# A nanobody against the strands and loops of a DUF1573 domain

A lone tyrosine stands among the strand residues of this site on a DUF1573 domain-containing protein from Bacteroidota, beside loops rich in acidic side chains. All structures and effects on binding described here come from computational prediction, not laboratory experiments.

Target sequence: MAKKVIICFIMLNSAAVFGQLAEFGFSDRVHKFDTTTEGEVLSHRYPFINSGDAPLVIAKHKVACECTQVTYPNQPILPGDTASIYMTFDSKGKIGWQYRTIELFANTKKSPTEIEFRVKVVNQR

Starting nanobody: QVQLVESGGGLVQAGGSLRLSCAASGRTDDIFMMGWFRQAPGKEREFVAAIFLDSPITYYADSVKGRFTISRDNAKNTVYLQMNSLKPEDTAVYYCAARDPFSYSINSPRGYDYWGQGTQVTVSS

Structure prediction before any mutation:
């Protein structure tokens, strides 16, 4: 990414532009839900700060199935600003231990960035 | 800490419409989600719809999808349930519920911390 720094002195400070990245500063990347009954739809919010030097842009996310839905800002998150990743998980048909990952593709040093949740789903009530 | 007051219930013929309102008051700063449940005589309280207060995410029980619409007016701390194409099986007491950020289930009563007194909806055939 950062390759040519000094072609045009006036156009861009290429070192600053190419050397700057955003970063997810999650307070907790892993959430464990209490044991839940099959059919419950669970939700969680992963708050984070952009701890990097550039505006943070989340380009896309990836999950293993449609049972997990993810929502986040479409606008850049400025350095030092906070935001949240919202998720839901539909436990219908998911009896047993669930260990699930949400991949966030962004302009960060590690991309994708992974956040996780886990839950034991039981068949009663 | 948080008080919820429902209004808008009543008697309506099958195929008709009603609009329920739920006004929240008190310490509403930490309310993350509001929703509607209903309870018919002799049945468990069941999920109808929910809405996040800080994002456009909504959820509906399968039995009401396409007929009911949940919406919010954050300036008034009020959530609405527009119920169209009503059926006799929609007859129930409808309860407004609210959740702070530490609850996790969307479609279970156990995921909600605050409850209104209920408003009766009766759909005649």
């Amino acid at each position: 990414m950062a390759k040519k720094v000094i072609i045009c002195f006036i156009m861009l400070n290429s070192a600053a532009v190419f050397g700057q990245l955003a970063e997810f500063g999650f307070s907790d990347r892993v959430h464990k839900f209490d044991t839940t009954t099959e059919g419950e739809v669970l939700s969680h919010r992963y708050p984070f700060i952009n701890s990097g030097d550039a505006p943070l842009v989340i380009a896309k996310h990836k999950v293993a199935c449609e049972c997990t839905q993810v929502t986040y800002p479409n606008q850049p998150i400025l350095p030092g600003d906070t935001a949240s990743i919202y998720m839901t998980f539909d436990s219908k048909g998911k009896i047993g231990w669930q260990y699930r990952t949400i991949e966030l593709f962004a302009n960060t040093k590690k991309s994708p960035t992974e956040i996780e949740f886990r839950v034991k789903v039981v068949n009663q009530r | 800490q948080v008080q919820l007051v429902e209004s808008g219930g009543g008697l309506v013929q099958a195929g008709g419409s009603l609009r329920l309102s739920c006004a929240a008051s008190g310490r509403t700063d930490d309310i993350f989600m509001m929703g509607w449940f209903r309870q018919a005589p002799g049945k468990e309280r069941e999920f109808v719809a929910a809405i996040f207060l800080d994002s456009p995410i909504t959820y509906y029980a399968d039995s009401v999808k396409g007929r009911f619409t949940i919406s919010r007016d954050n300036a008034k701390n009020t959530v609405y349930l527009q119920m169209n194409s009503l059926k006799p099986e929609d007859t129930a007491v409808y309860y407004c519920a609210a959740r702070d950020p530490f609850s996790y289930s969307i479609n279970s009563p156990r995921g909600y911390d605050y409850w209104g007194q209920g408003t009766q909806v009766t759909v005649s055939s």

Numbering is sequential along each chain, not by an antibody scheme. Substituted residues are always the nanobody's, and the partners they touch are the target's. The nanobody's CDR2 loop covers target Tyr86 and Thr88, while CDR3 runs along Val41 to Ser43. Each step modifies the best design so far and is compared with it.

## Contacts around target Val41 and Tyr86

The first step puts phenylalanine in place of Tyr59, which lies against Val41 and hydrogen-bonds to Thr88, and histidine in place of Asn107, which bonds to the backbone of Gly39 and Val41. The pair is predicted to be deleterious. No reliable binding pose emerges, perhaps because a hydroxyl and a well-fitted amide disappear together.

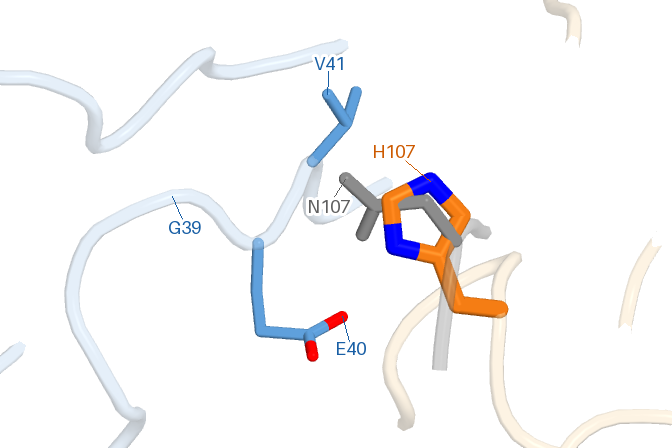
Histidine in place of Asn107 near target Gly39, Glu40 and Val41, with the old side chain gray, the new one orange and the target blue. Only one of the repeated predictions is pictured each time, with dashes for its possible hydrogen bonds; the text follows the consensus of the predictions, so the two can differ.

Next come glutamate in place of Asp54, which hydrogen-bonds to Tyr86, and proline in place of Arg99, which bonds to Ser43. The result is computed to be unfavorable. The pose is again uncertain; proline cannot supply arginine's bond and may also constrain CDR3.

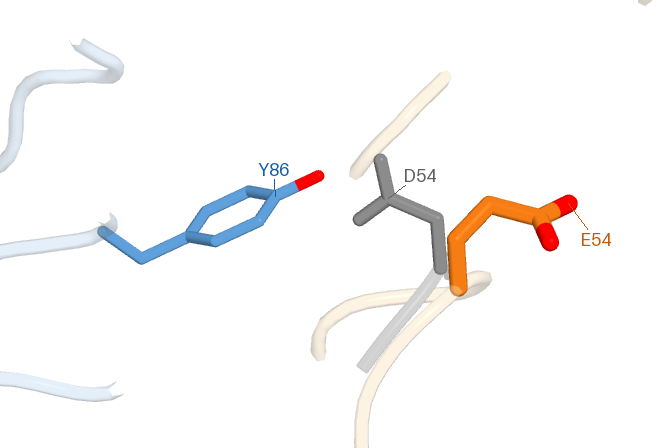
Glutamate in place of Asp54 near target Tyr86, with the variant laid onto the earlier pose.

The third step introduces tryptophan in place of Phe32, which touches Arg45, and leucine in place of both Ile57, on Thr71, and Ile106, on Val41 and Ser43. Serine also goes in place of Phe102, which has no steady partner. The set is predicted to be beneficial and is carried forward. Trp32 spreads across Ser43, His44, Arg45 and Tyr86, Leu57 adds Gln69, and Leu106 trades Ser43 for Thr88 while retaining its backbone bond with Val41. Broader coverage of the strands may outweigh the lost salt bridge from nanobody Arg110 to Glu40, although no single substitution can be credited.

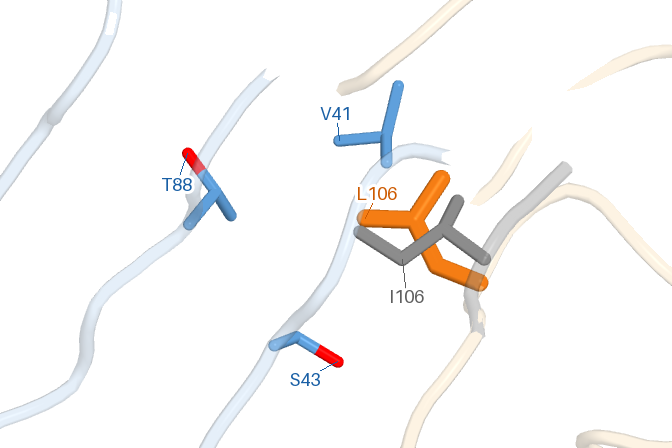
Leucine in place of Ile106 beside target Val41, Ser43 and Thr88.

## CDR3 and the acidic loops

Threonine in place of Met33 and leucine in place of Pro56 alter residues that only graze Ser43 and Thr71, respectively. With them come phenylalanine in place of Ser105, which bonds to Glu40, and tyrosine in place of the backbone-binding Asn107. The computed effect is strongly unfavorable. The complex cannot be modelled with confidence, possibly because two rings crowd a space suited to smaller residues.

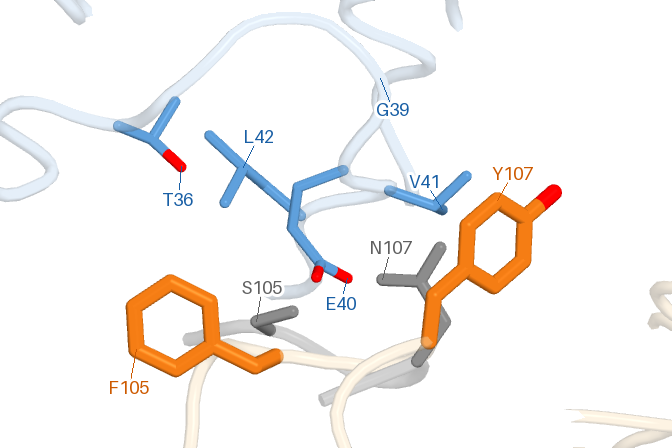
Tyrosine in place of Asn107 and phenylalanine in place of Ser105, near target Gly39 to Leu42.

Tyr104 rests against target Phe33, Asp34 and Leu42 and pairs its backbone with Ser43, while Ser108 brushes Glu40. The fifth step tries glutamine in place of Tyr104 and arginine in place of Ser108. This is predicted to be strongly beneficial and becomes the best design so far. Gln104 keeps those contacts and adds hydrogen bonds to Ser43 and the Asp34 backbone, and Arg108 forms a salt bridge with Glu40. Elsewhere, Leu57 reaches Tyr86 and Met87, and Tyr59 reaches Asp90, while the Asp54–Tyr86 and Ser105–Glu40 bonds lapse. An amide and a positive charge plausibly suit these polar, acidic loops, though their shares cannot be separated.

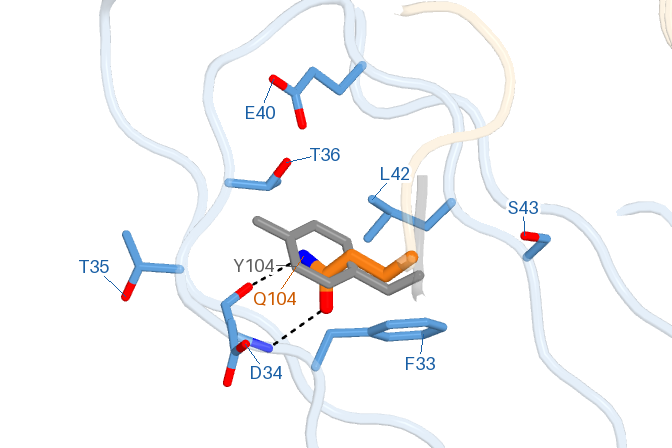
Glutamine in place of Tyr104 among target Phe33, Asp34, Leu42 and Ser43.

## Across the strand face

The sixth step puts leucine in place of Phe52, which covers Ser43, Tyr86 and Thr88. It also puts lysine in place of Tyr59, now bonded to Asp90, of Leu106, on Val41 and Thr88, and of Arg108, on Glu40. The prediction is strongly deleterious. The nanobody adopts another pose, with Lys59 bridging to target Asp53, Leu52 touching Ser27, and the other new lysines unengaged. Charges probably substitute poorly for the side chains covering Val41.

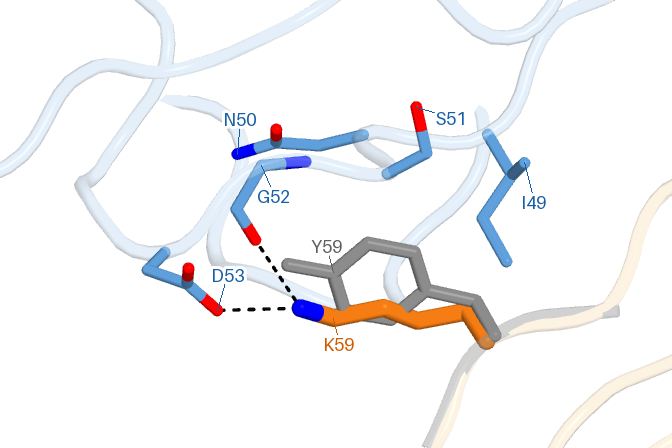
Lysine in place of Tyr59 near target Ser51, Gly52 and Asp53, with the old binder laid onto the new pose.

Arginine is then tried in place of both Leu57, which spans Gln69, Thr71 and Tyr86 to Thr88, and Tyr59, on Val41 and Asp90. Tryptophan in place of Gln104, the partner of Asp34 and Ser43, and tyrosine in place of Ser105, now grazing Glu40 and Val41, complete the step. It is computed to be highly unfavorable. No dependable pose remains, and added bulk in both loops may be responsible.

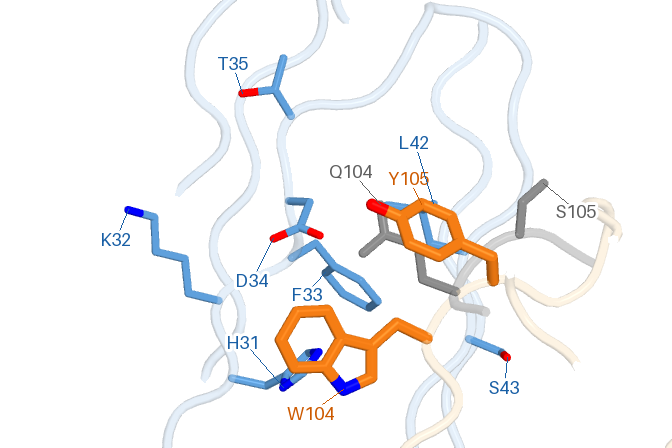
Tryptophan in place of Gln104 and tyrosine in place of Ser105, near target Phe33, Asp34, Leu42 and Ser43.

The eighth step pairs asparagine in place of Met33, lightly touching Ser43, with glutamine in place of Tyr59, on Val41 and Asp90. A deleterious effect is predicted. Asn33 finds no steady partner, and Gln59 keeps Val41 but loses Asp90, suggesting that it lacks tyrosine's reach.

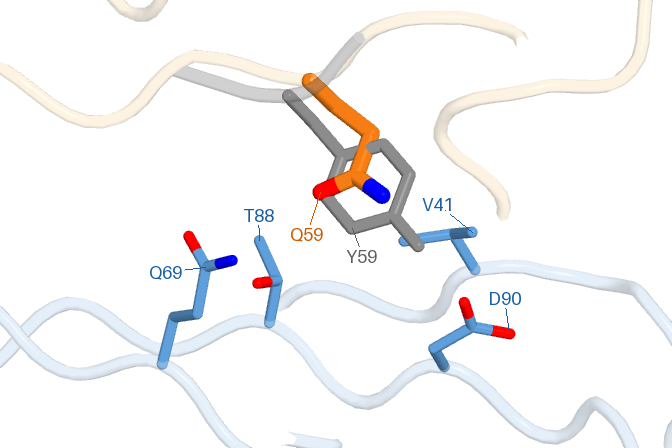
Glutamine in place of Tyr59 near target Val41, Thr88 and Asp90.

Arginine in place of Ser55 changes a residue that bonds to Thr71 and touches Tyr86. It comes with phenylalanine in place of both Arg99, bonded to Ser43, and Ser105, beside Glu40, and glutamine in place of Asn107, bonded to Gly39 and Val41. The combination is computed to be strongly unfavorable. Its placement is uncertain; even glutamine, which keeps the amide, may be too long for the backbone bonds.

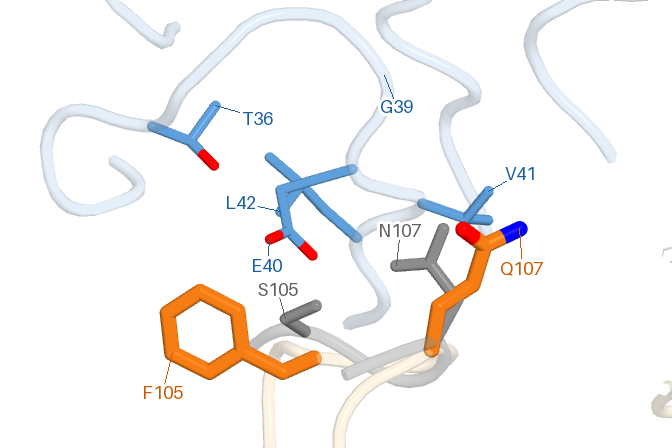
Glutamine in place of Asn107 and phenylalanine in place of Ser105, near target Gly39 to Leu42.

The tenth step places leucine instead of Phe52 and aspartate in place of Ser55, both neighbors of Tyr86, with valine in place of Leu106 and arginine in place of Asn107, both bonded to Val41. It is predicted to be markedly deleterious. No convincing complex forms, perhaps because smaller nonpolar residues cover less of the strands while new charges disturb hydrogen bonds.

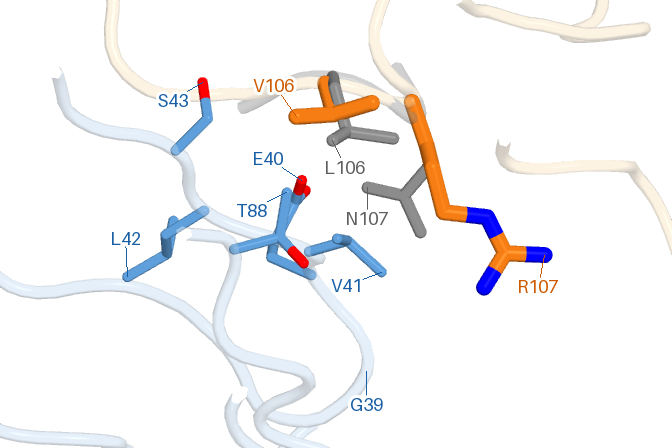
Valine in place of Leu106 and arginine in place of Asn107, near target Gly39, Val41 and Thr88.

## Around target Glu40

Arg108 and Arg110 both form salt bridges with Glu40 in the best design so far, while Pro56 skims Thr71 and Ser105 skims Glu40. The next step brings asparagine in place of Arg108, lysine in place of Arg110, tryptophan in place of Pro56 and isoleucine in place of Ser105. The computed outcome is unfavorable. Lys110 preserves its bridge and Ile105 leans on Glu40, but Trp56 has no steady contact and Asn108 hardly meets the glutamate. The missing charge is a plausible cause.

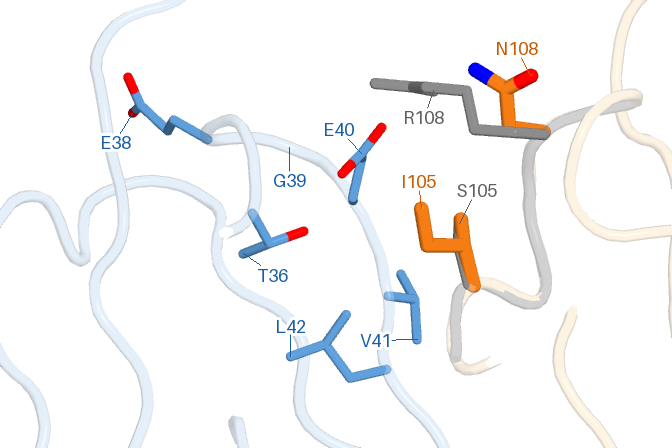
Isoleucine in place of Ser105 and asparagine in place of Arg108, around target Glu40.

The twelfth step combines serine in place of Asp54, now grazing Tyr86, with valine in place of the strand-spanning Leu57. Aspartate in place of Asn107 and leucine in place of Arg108 change two neighbors of Glu40. This is predicted to be severely deleterious. The pose shifts: Asp107 pairs with Arg45, Val57 and Leu108 brush residues outside the site, and Ser54 is unengaged. Adding an acid and removing a base beside Glu40 probably discourages the original arrangement.

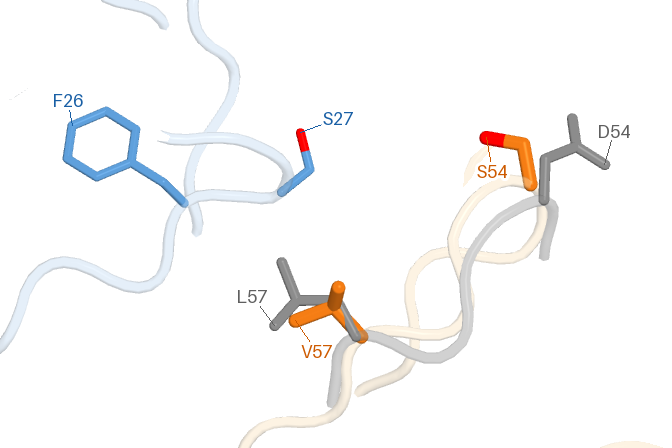
Valine in place of Leu57 and serine in place of Asp54 near target Phe26 and Ser27, with the old binder laid onto the new pose.

## CDR2 over target Thr71, Tyr86 and Asp90

The following step uses tyrosine in place of Phe52 and threonine in place of Ser55, both touching Tyr86, tryptophan in place of Tyr59, bonded to Asp90, and glycine in place of Ser105, near Glu40. Together they are computed to be strongly unfavorable. Tyr52 bonds to the His44 and Met87 backbone but leaves Ser43 and Thr88, Thr55 retains the Thr71 bond, and Trp59 bonds to Thr88 instead of Asp90. These contacts do not readily explain so large a decline.

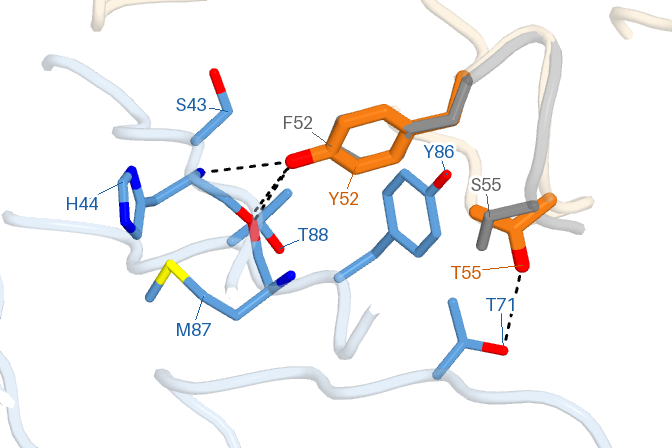
Tyrosine in place of Phe52 and threonine in place of Ser55, near target His44, Thr71, Tyr86 and Met87.

Asparagine in place of Ser55, the partner of Thr71, is next joined by leucine in place of Tyr59, the partner of Asp90. The predicted effect is strongly deleterious. Both hydrogen bonds vanish, although Asn55 still touches Thr71 and Tyr86, and Leu59 touches Val41. A new salt bridge from nanobody Asp62 to Lys92 apparently cannot make up for them.

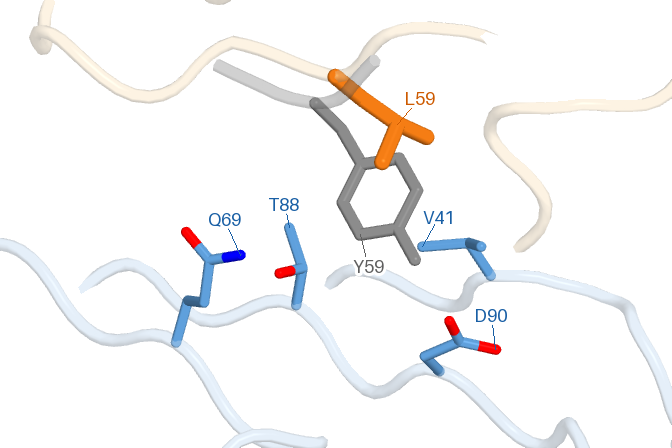
Leucine in place of Tyr59 near target Val41, Thr88 and Asp90.

## Around target Ser43

Trp32, Arg99 and Gln104 all contact Ser43, and Ser105 lies near Glu40. The fifteenth step tries phenylalanine in place of Trp32, leucine in place of Arg99, arginine in place of Gln104 and proline in place of Ser105. It is computed to be unfavorable. Pro105 meets Glu40 and Leu42, but Phe32 leaves Ser43, and Leu99 and Arg104 only graze it. The loss of hydrogen bonding there is the likely cost.

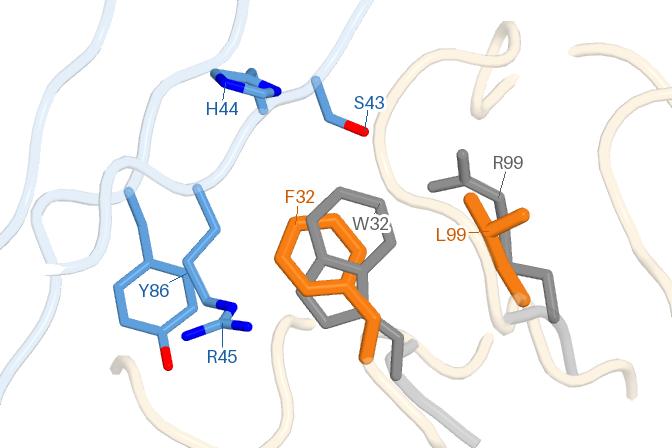
Phenylalanine in place of Trp32 and leucine in place of Arg99, near target Ser43, His44, Arg45 and Tyr86.

Arginine in place of Gln104 and proline in place of Ser105 recur, now with leucine in place of Phe52 and glycine in place of Arg99, both partners of Ser43. This too is predicted to be deleterious. Leu52 retains only Tyr86, Gly99 has no steady contact, and Arg104 just brushes Leu42, again suggesting that Ser43 needs its partners.

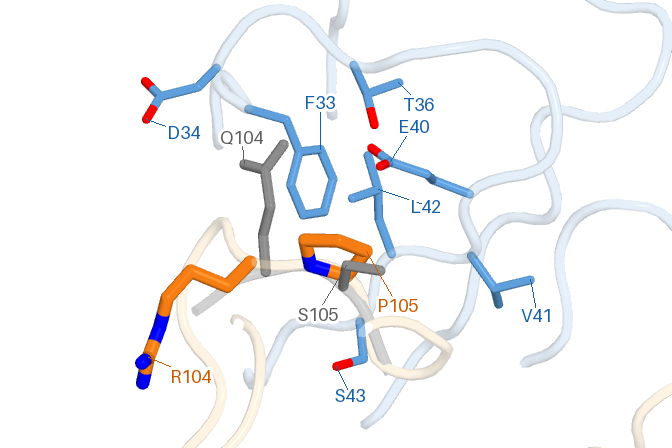
Arginine in place of Gln104 and proline in place of Ser105, near target Asp34, Glu40, Leu42 and Ser43.

## What the target asks of a binder

The best design overall comes from the fifth step, carrying Trp32, Leu57, Ser102, Gln104, Leu106 and Arg108. It is computed to be far more favorable than the start, with a confidently modelled interface.

Final nanobody: QVQLVESGGGLVQAGGSLRLSCAASGRTDDIWMMGWFRQAPGKEREFVAAIFLDSPLTYYADSVKGRFTISRDNAKNTVYLQMNSLKPEDTAVYYCAARDPSSQSLNRPRGYDYWGQGTQVTVSS

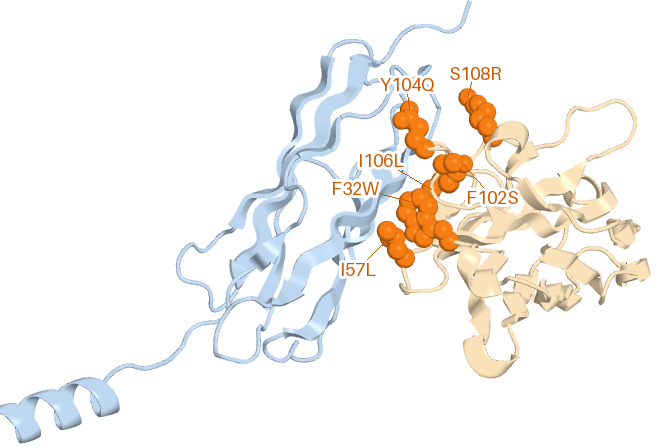
The whole final complex, with the target pale blue, the nanobody pale orange and side chains that differ from the start as orange spheres.

Because substitutions come in groups, preferences at individual positions remain inferences. Over the target's strands, the predictions favor aromatic and nonpolar cover from nanobody Trp32, Phe52, Leu57 and Leu106. They also favor closely fitted hydrogen bonds: Ser55 to target Thr71, Tyr59 to Asp90, Arg99 to Ser43, and the amides of Gln104 and Asn107 to the target's backbone. Target Glu40 appears best served by positive charges at nanobody positions 108 and 110.

The predictions disfavor designs that replace Tyr59 or Asn107, put charges at positions 57 or 106, add rings at 105, or give up the bonds to target Ser43.